Editing an antibody against a Methyloversatilis globin

A glutamate sits on a helix of the target, a bacterial-like globin family protein from Methyloversatilis, with its negative charge right beside a patch of hydrophobic side chains. The binder facing it is an antibody Fv, numbered sequentially along each of its heavy and light chains. Every structure and binding effect described here is computed, and none has been measured.

Target sequence: MTSGATRPPSMFQQIGGEAPLRRLVNAFYDIVETHPDGAPVHALHQHGFGVAHLREAQFEFLCGFLGGPRYYAERMGHANLRQMHAHVAISQEEIVSWLRCMVHAIEATDIPMDVAPKLMQHLTRAAEALKNRP

Starting design: VH: QVQLVESGGGVVQPGRSLRLSCAASGFLFEWYDMHWVRQTTGKGLEWVAIIRSDGSNKYYADSVKGRLTISRDNSKNTLYLQMNSLRVEDTALYYCARASLDGYPGGPALSIWGQGTMVTVSS VL: DIQMTQSPSTLSASVGDRVTITCRASQSISSYLAWYQQKPGKAPNLLIYKASNLQSGVPSRFSGSGSGTEFTLTISSLQPDDFATYYCQQYNSGFTFGQGTRVEIK

Modelled complex:
Amino acid sequence: MTSGATRPPSMFQQIGGEAPLRRLVNAFYDIVETHPDGAPVHALHQHGFGVAHLREAQFEFLCGFLGGPRYYAERMGHANLRQMHAHVAISQEEIVSWLRCMVHAIEATDIPMDVAPKLMQHLTRAAEALKNRP
Amino acid sequence: QVQLVESGGGVVQPGRSLRLSCAASGFLFEWYDMHWVRQTTGKGLEWVAIIRSDGSNKYYADSVKGRLTISRDNSKNTLYLQMNSLRVEDTALYYCARASLDGYPGGPALSIWGQGTMVTVSS
Amino acid sequence: DIQMTQSPSTLSASVGDRVTITCRASQSISSYLAWYQQKPGKAPNLLIYKASNLQSGVPSRFSGSGSGTEFTLTISSLQPDDFATYYCQQYNSGFTFGQGTRVEIK
Repeated sequence: MTSGATRPPSMFQQIGGEAPLRRLVNAFYDIVETHPDGAPVHALHQHGFGVAHLREAQFEFLCGFLGGPRYYAERMGHANLRQMHAHVAISQEEIVSWLRCMVHAIEATDIPMDVAPKLMQHLTRAAEALKNRP
Repeated sequence: QVQLVESGGGVVQPGRSLRLSCAASGFLFEWYDMHWVRQTTGKGLEWVAIIRSDGSNKYYADSVKGRLTISRDNSKNTLYLQMNSLRVEDTALYYCARASLDGYPGGPALSIWGQGTMVTVSS
Repeated sequence: DIQMTQSPSTLSASVGDRVTITCRASQSISSYLAWYQQKPGKAPNLLIYKASNLQSGVPSRFSGSGSGTEFTLTISSLQPDDFATYYCQQYNSGFTFGQGTRVEIK
């Protein structure tokens, strides 16, 4: 009776779940450290936790954000992105840097190209929500 | 695999029109500014036009203003060059090229190039 | 428009030579200059962007320097694969290529 009323696949399912997402997050942070587009974001990271710590936290958050397991929210008791970044000055420069590095990371990994534009739309909304300076 | 493939070149008489296409694959096309560049044996490389990633702004070399029009269809991952009122001086190998994401204004260097499509304008 | 003048137009060199190509802009372009290599029958390849940054995959024997109006491309020890034509391009205001420098075997 319910076979024809399935939910549309989540973005998490469309990119292939945890393993592709973990590869994406790792590629992203590698690019932040090495690519000129990453310099503003890299500067922010050097005032906080090490890169490995950031990789796991970002992976956990993105799992839930894209419709997968809510690892970050279960561990932290919330997933309020703005609250998590309240102590860090984030301007348009850092947002653009973050998004450009994510474009490079998507292109460097096995995210399907027919899914990648929609993934970028979701990630753009998340990044723009972090802006707390002009 | 990142790829740009130009098509639509050919032999035409002066005053006629031609439309070039550039099919892009293997990257997020809508994030990149795109260019047309042409090359002749006598003049080397000559920049022709740029279109911004969202199609909002277009800029042209003085030698082609009013005659050539750059456009893009991000849903088809395709760049176009509409060429009107063609002159013998427009005879060249036409490349499409992708700018990298860094650098404004005017975009950064051209990191990816197609193979080119030949346009010959002769009577 | 900004004019870009390369020198020399042709350069003869042997494998192992240090090669220097100069590009001069008619007005300041800050550091918004790229260098391209082109072999016969092929599209240009980007070597250097923003005057001195090496494109990914380009051998470290290539380097670029300069700002304002004077720029150089240097090949520290010329290899057989480096015999080609080299173009500079400004992208500070509009987009202008130099006329090219052909590097030939001596």

That glutamate is E107. In the starting model, heavy Y32 hydrogen-bonds to it, as does the backbone of heavy L28, whose side chain nestles among target V103, I106, A116, P117 and M120. Heavy W31 covers target L99, V103 and M120. Those binder residues belong to CDR-H1, while CDR-H3 lays heavy L101 against target R100, V103 and H104. Each variant is compared with the template, meaning the best design so far.

I'd call heavy E30N a predicted winner for binding the target. Neither side chain at this CDR-H1 position keeps a lasting contact, so the contacts leave the gain unexplained. Shedding a negative charge on the loop facing target E107 may help. N30 enters the template.

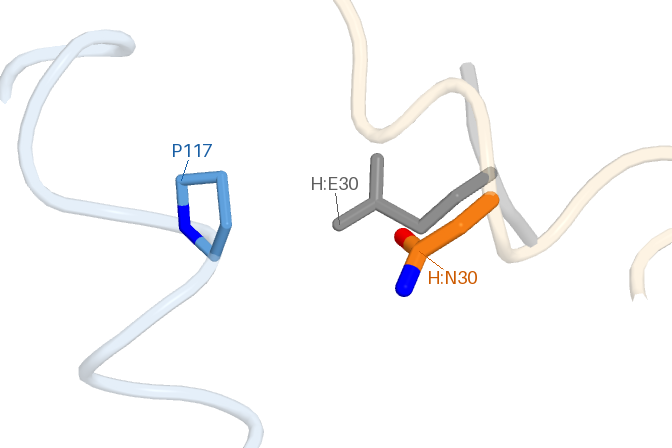
Heavy E30N near target P117, with the old side chain in gray, the new one in orange and the target in blue. Throughout, dashed lines are the polar contacts of just the one model drawn; a bond that most other predictions lack is treated as absent in the text.

Under heavy F27Y, the interface is predicted to become neither stronger nor weaker. Both rings only graze target E107 and M113 from CDR-H1, and the added hydroxyl finds no evident partner. The template keeps F27.

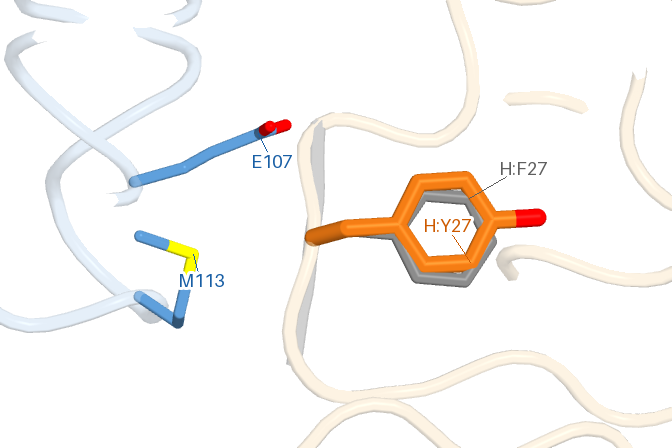
Heavy F27Y with target E107 and M113.

Heavy Y32R with heavy S111D disfavors predicted binding. Y32 leans on target E107 and hydrogen-bonds to it, whereas S111 in CDR-H3 has no regular contact. The variant cannot be placed reliably, so its contacts are unknown and neither edit can take the blame alone. The template is unchanged.

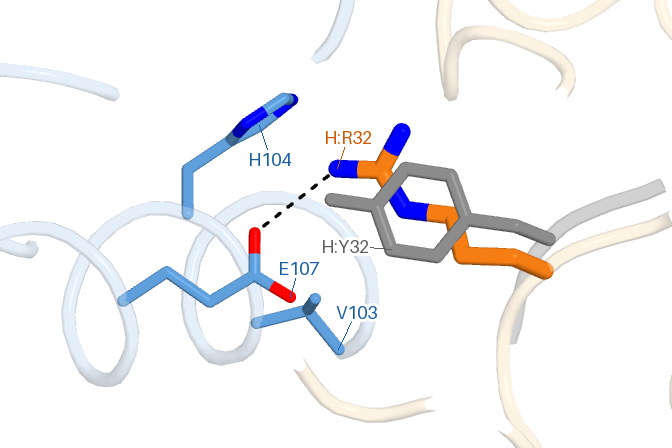
Heavy Y32R with target V103, H104 and E107.

Let's talk about heavy Y104H, which is predicted to help binding. The CDR-H3 tyrosine only skims target P36, D37 and R100, while the histidine settles against R100. The smaller ring may fit more easily beside that long side chain. The edit is kept.

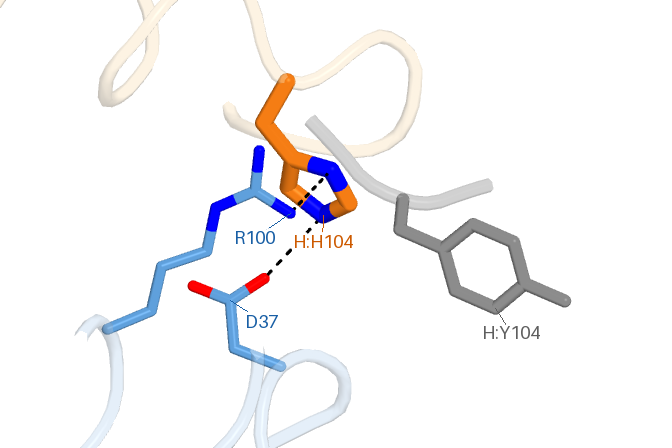
Heavy Y104H with target D37 and R100, the old binder laid onto the new pose.

Judged against the template, the variant with heavy S100V and heavy L110A has a firmer predicted hold. Neither CDR-H3 position engages the target consistently, before or after. A change in the loop's preferred shape is possible, but the contacts reveal no cause and cannot divide the credit. Both edits carry forward.

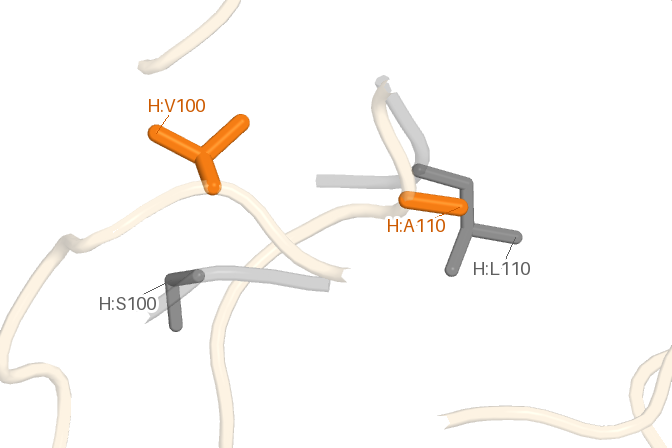
Heavy S100V and L110A, with no target residue near enough to draw.

I'd call heavy L28V with heavy Y32M a loser for predicted binding, by a wide margin. In the template, L28 fills the hydrophobic patch, and Y32 rests on target V103 and E107, hydrogen-bonding to the latter. The variant has no trustworthy pose. Valine has less reach and methionine lacks the hydroxyl, so either could matter. Both are dropped.

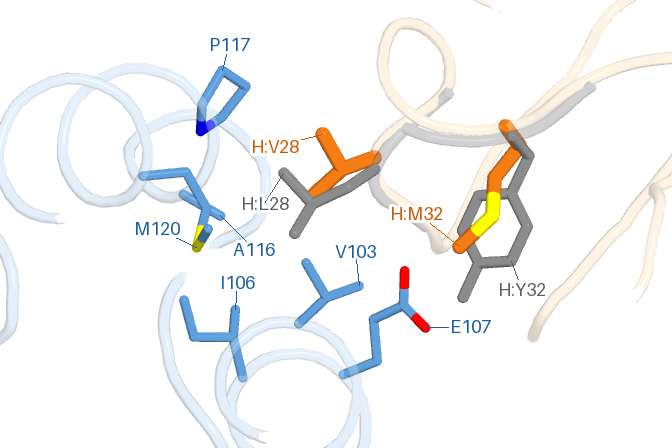
Heavy L28V and Y32M, laid onto the earlier pose, with target V103, I106, E107, A116, P117 and M120.

Under heavy F27E and heavy Y32F, the modelled interface becomes much weaker. Both original rings lie against target E107 in this template. The pair brings an acid toward that acid and removes the hydroxyl that bonds to it. Either may hurt, though the pose is too uncertain to confirm this. The template stands.

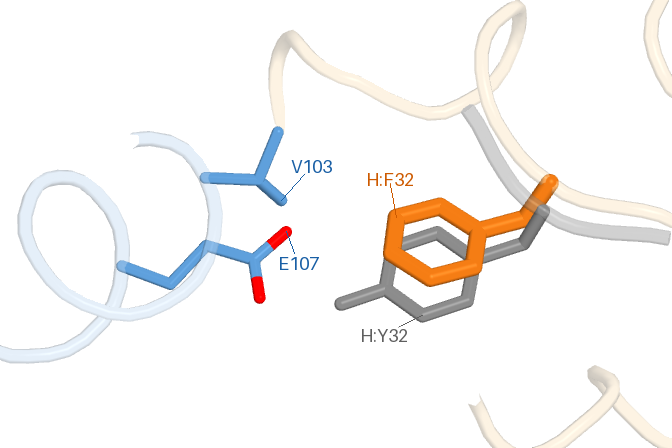
Heavy Y32F, laid onto the earlier pose, with target V103 and E107.

Heavy F27D with heavy G103D strongly disfavors binding in the model. Before the edits, F27 rests against target E107, and G103 in CDR-H3 brushes target R100. Afterward, no dependable pose emerges. Repulsion from E107 would fit both acids tried at position 27, but losing a flexible glycine could also be costly. Neither edit is kept.

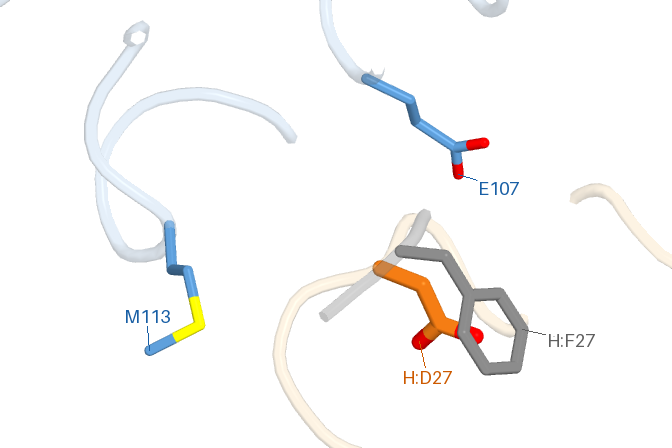
Heavy F27D with target E107 and M113.

Let's talk about heavy Y32R with heavy A99G. Together they help predicted binding. R32 trades the tyrosine's packing and hydrogen bond for a salt bridge to target E107, while CDR-H3 position 99 stays out of steady contact. The charge pairing is attractive, yet the same arginine fared worse alongside S111D in an earlier template, so its value probably depends on its surroundings. Both edits join the template.

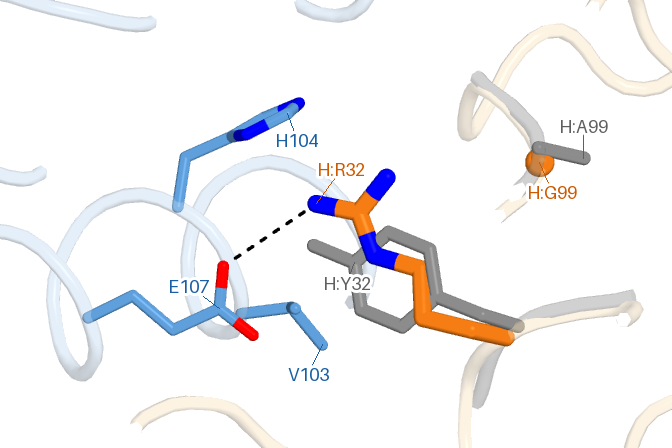
Heavy Y32R and A99G with target V103, H104 and E107.

Judged against the template, the variant with heavy L28I and light N53E has a looser predicted hold. Isoleucine keeps target V103, I106, A116 and the backbone bond to E107, and now leans on E107, but it loses P117 and M120. In CDR-L2, light E53 presses against target P36, which the asparagine only grazed. Poorer filling of the patch is a plausible cause, though the new acid may contribute. Both edits are set aside.

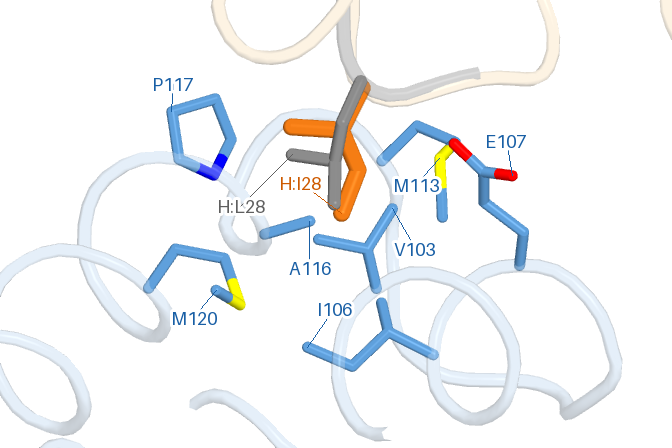
Heavy L28I with target V103, I106, E107, M113, A116, P117 and M120.

I'd call heavy L28R with heavy R98K a loser, with a large predicted drop in binding. L28 occupies the hydrophobic patch, and R98 in CDR-H3 just reaches target E107. The variant's placement is unreliable. Burying a charge where leucine sat would probably be expensive, but the lysine's share is unknown. The template stays as it is.

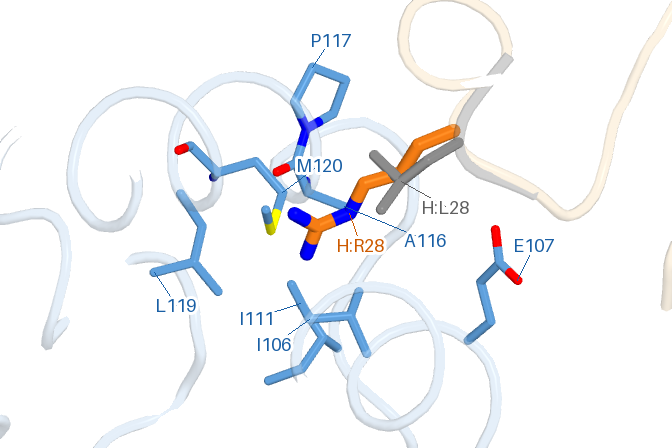
Heavy L28R, laid onto the earlier pose, with target I106, E107, I111, A116, P117, L119 and M120.

Under heavy H104P, the interface is expected to become stronger. By now the histidine has no persistent target contact, and proline makes none either. The gains appear elsewhere in CDR-H3: heavy R98 forms a salt bridge with target E107, and heavy D102 lies against target R100 and forms a salt bridge with it. Proline restricts the backbone, which may hold the loop in a shape that suits those pairings. P104 enters the template.

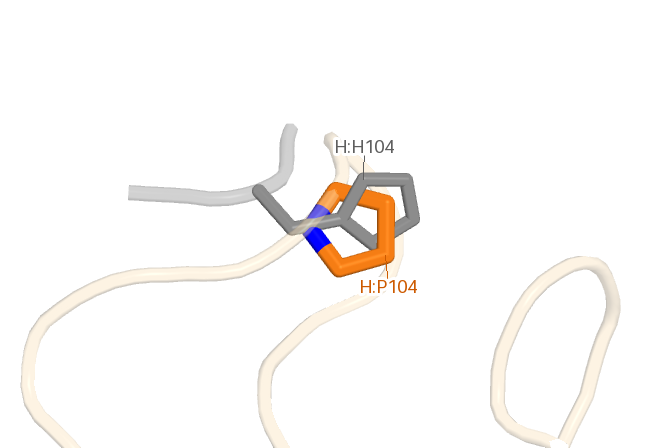
Heavy H104P, with no target residue near enough to draw.

Heavy L28N with heavy D102Y strongly disfavors predicted binding. The pair puts a polar amide in place of the leucine in the patch and removes the charge that pairs with target R100. It also removes a like charge near target D37, but any relief appears insufficient. With no credible pose, these explanations remain inferences. Both edits are discarded.

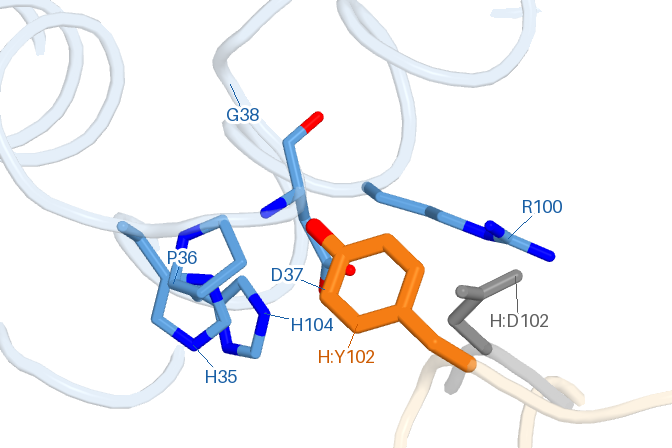
Heavy D102Y, laid onto the earlier pose, with target H35, P36, D37, G38, R100 and H104.

Let's talk about heavy L28Y, which hurts predicted binding severely. The leucine's snug fit and backbone hydrogen bond give way to glancing contacts with target E107, M113 and A116. Heavy R98 also loses its salt bridge, although light N53 gains contact with target P36. This lone edit isolates position 28 and suggests that the patch cannot seat so large a ring. L28 stays.

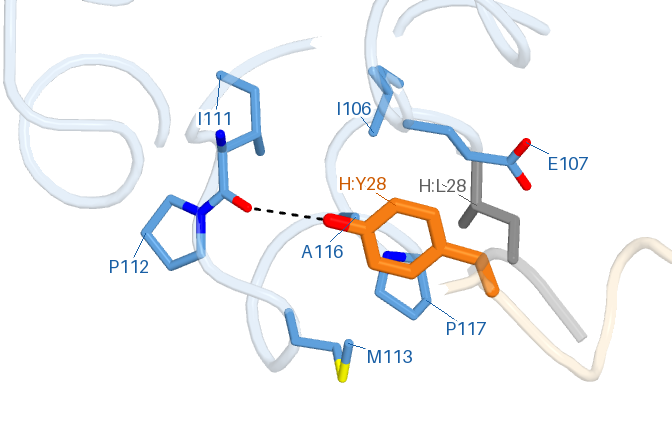
Heavy L28Y with target I106, E107, I111, P112, M113, A116 and P117.

Judged against the template, the variant with heavy F27V and heavy D102A is predicted to hold more loosely. Valine only skims target E107 and M113, and alanine gives up the salt bridge, just brushing target D37 and R100. Heavy L101 loses a backbone hydrogen bond to R100, while light N53 meets target P36. Both loops seem to lose support, so the cost cannot be pinned on one edit. Neither is kept.

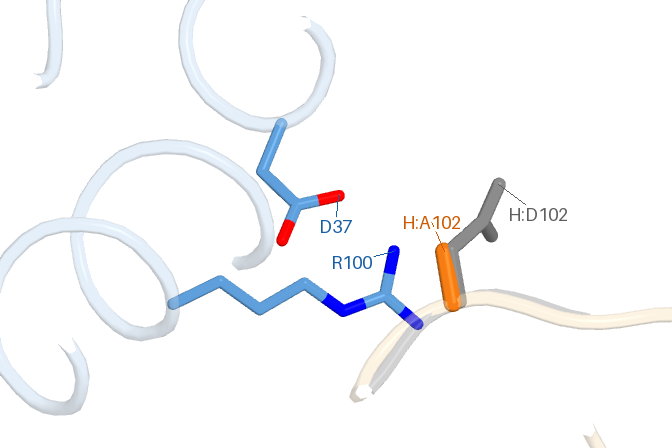
Heavy D102A with target D37 and R100.

I'd call heavy D102I a loser for predicted binding. Isoleucine lies against target D37 and R100 but cannot form the aspartate's salt bridge, and the bridge from heavy R98 to target E107 disappears too. Charge pairing here appears to be worth more than nonpolar contact, even with D37 nearby. D102 stays.

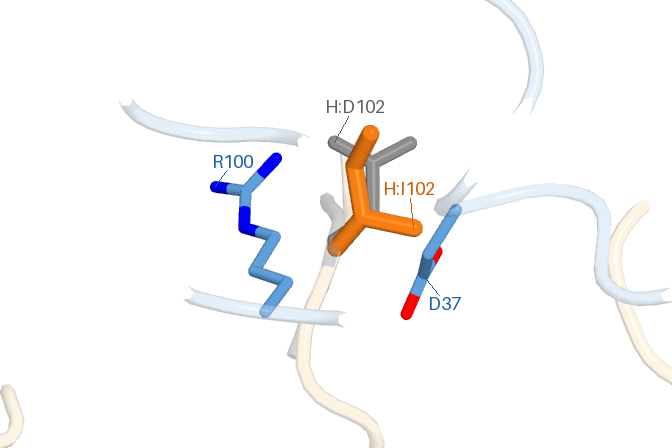
Heavy D102I with target D37 and R100.

The best design overall is the template carrying heavy E30N, Y32R, A99G, S100V, Y104P (by way of histidine) and L110A, with the light chain unchanged. Its predicted binding is far better than that of the start, and its interface is modelled with confidence.

Final design: VH: QVQLVESGGGVVQPGRSLRLSCAASGFLFNWRDMHWVRQTTGKGLEWVAIIRSDGSNKYYADSVKGRLTISRDNSKNTLYLQMNSLRVEDTALYYCARGVLDGPPGGPAASIWGQGTMVTVSS VL: DIQMTQSPSTLSASVGDRVTITCRASQSISSYLAWYQQKPGKAPNLLIYKASNLQSGVPSRFSGSGSGTEFTLTISSLQPDDFATYYCQQYNSGFTFGQGTRVEIK

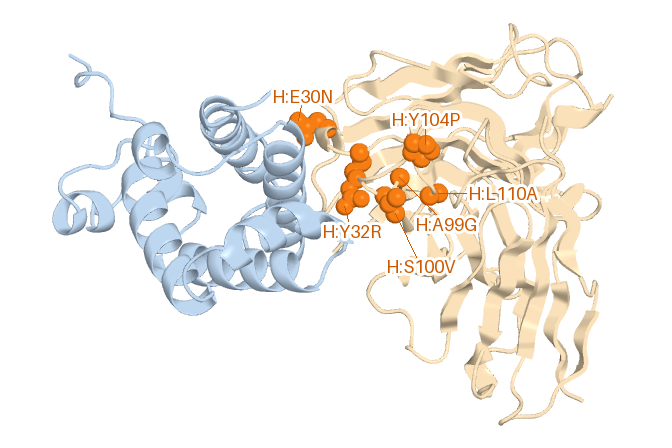
The final complex, with the target in pale blue, the binder in pale orange and side chains that differ from the start as orange spheres.

For this target, the predictions favor a hydrophobic core flanked by complementary charges. Heavy 28 is best as leucine, filling the patch of target V103, I106, A116, P117 and M120 while its backbone bonds to E107. Every variant replacing it fares worse, though only tyrosine is tested alone. Heavy W31 and L101, never edited, supply further nonpolar contact around target V103.

Target E107 is best served by arginines at heavy 32 and 98, with an aromatic ring at heavy 27, while target R100 pairs with aspartate at heavy 102. Proline at heavy 104 appears to support the salt bridges from CDR-H3, a reminder that residues outside direct contact can matter. The predictions argue against acids at heavy 27, against polar, charged, bulky or beta-branched replacements at heavy 28, and against giving up the negative charge at heavy 102.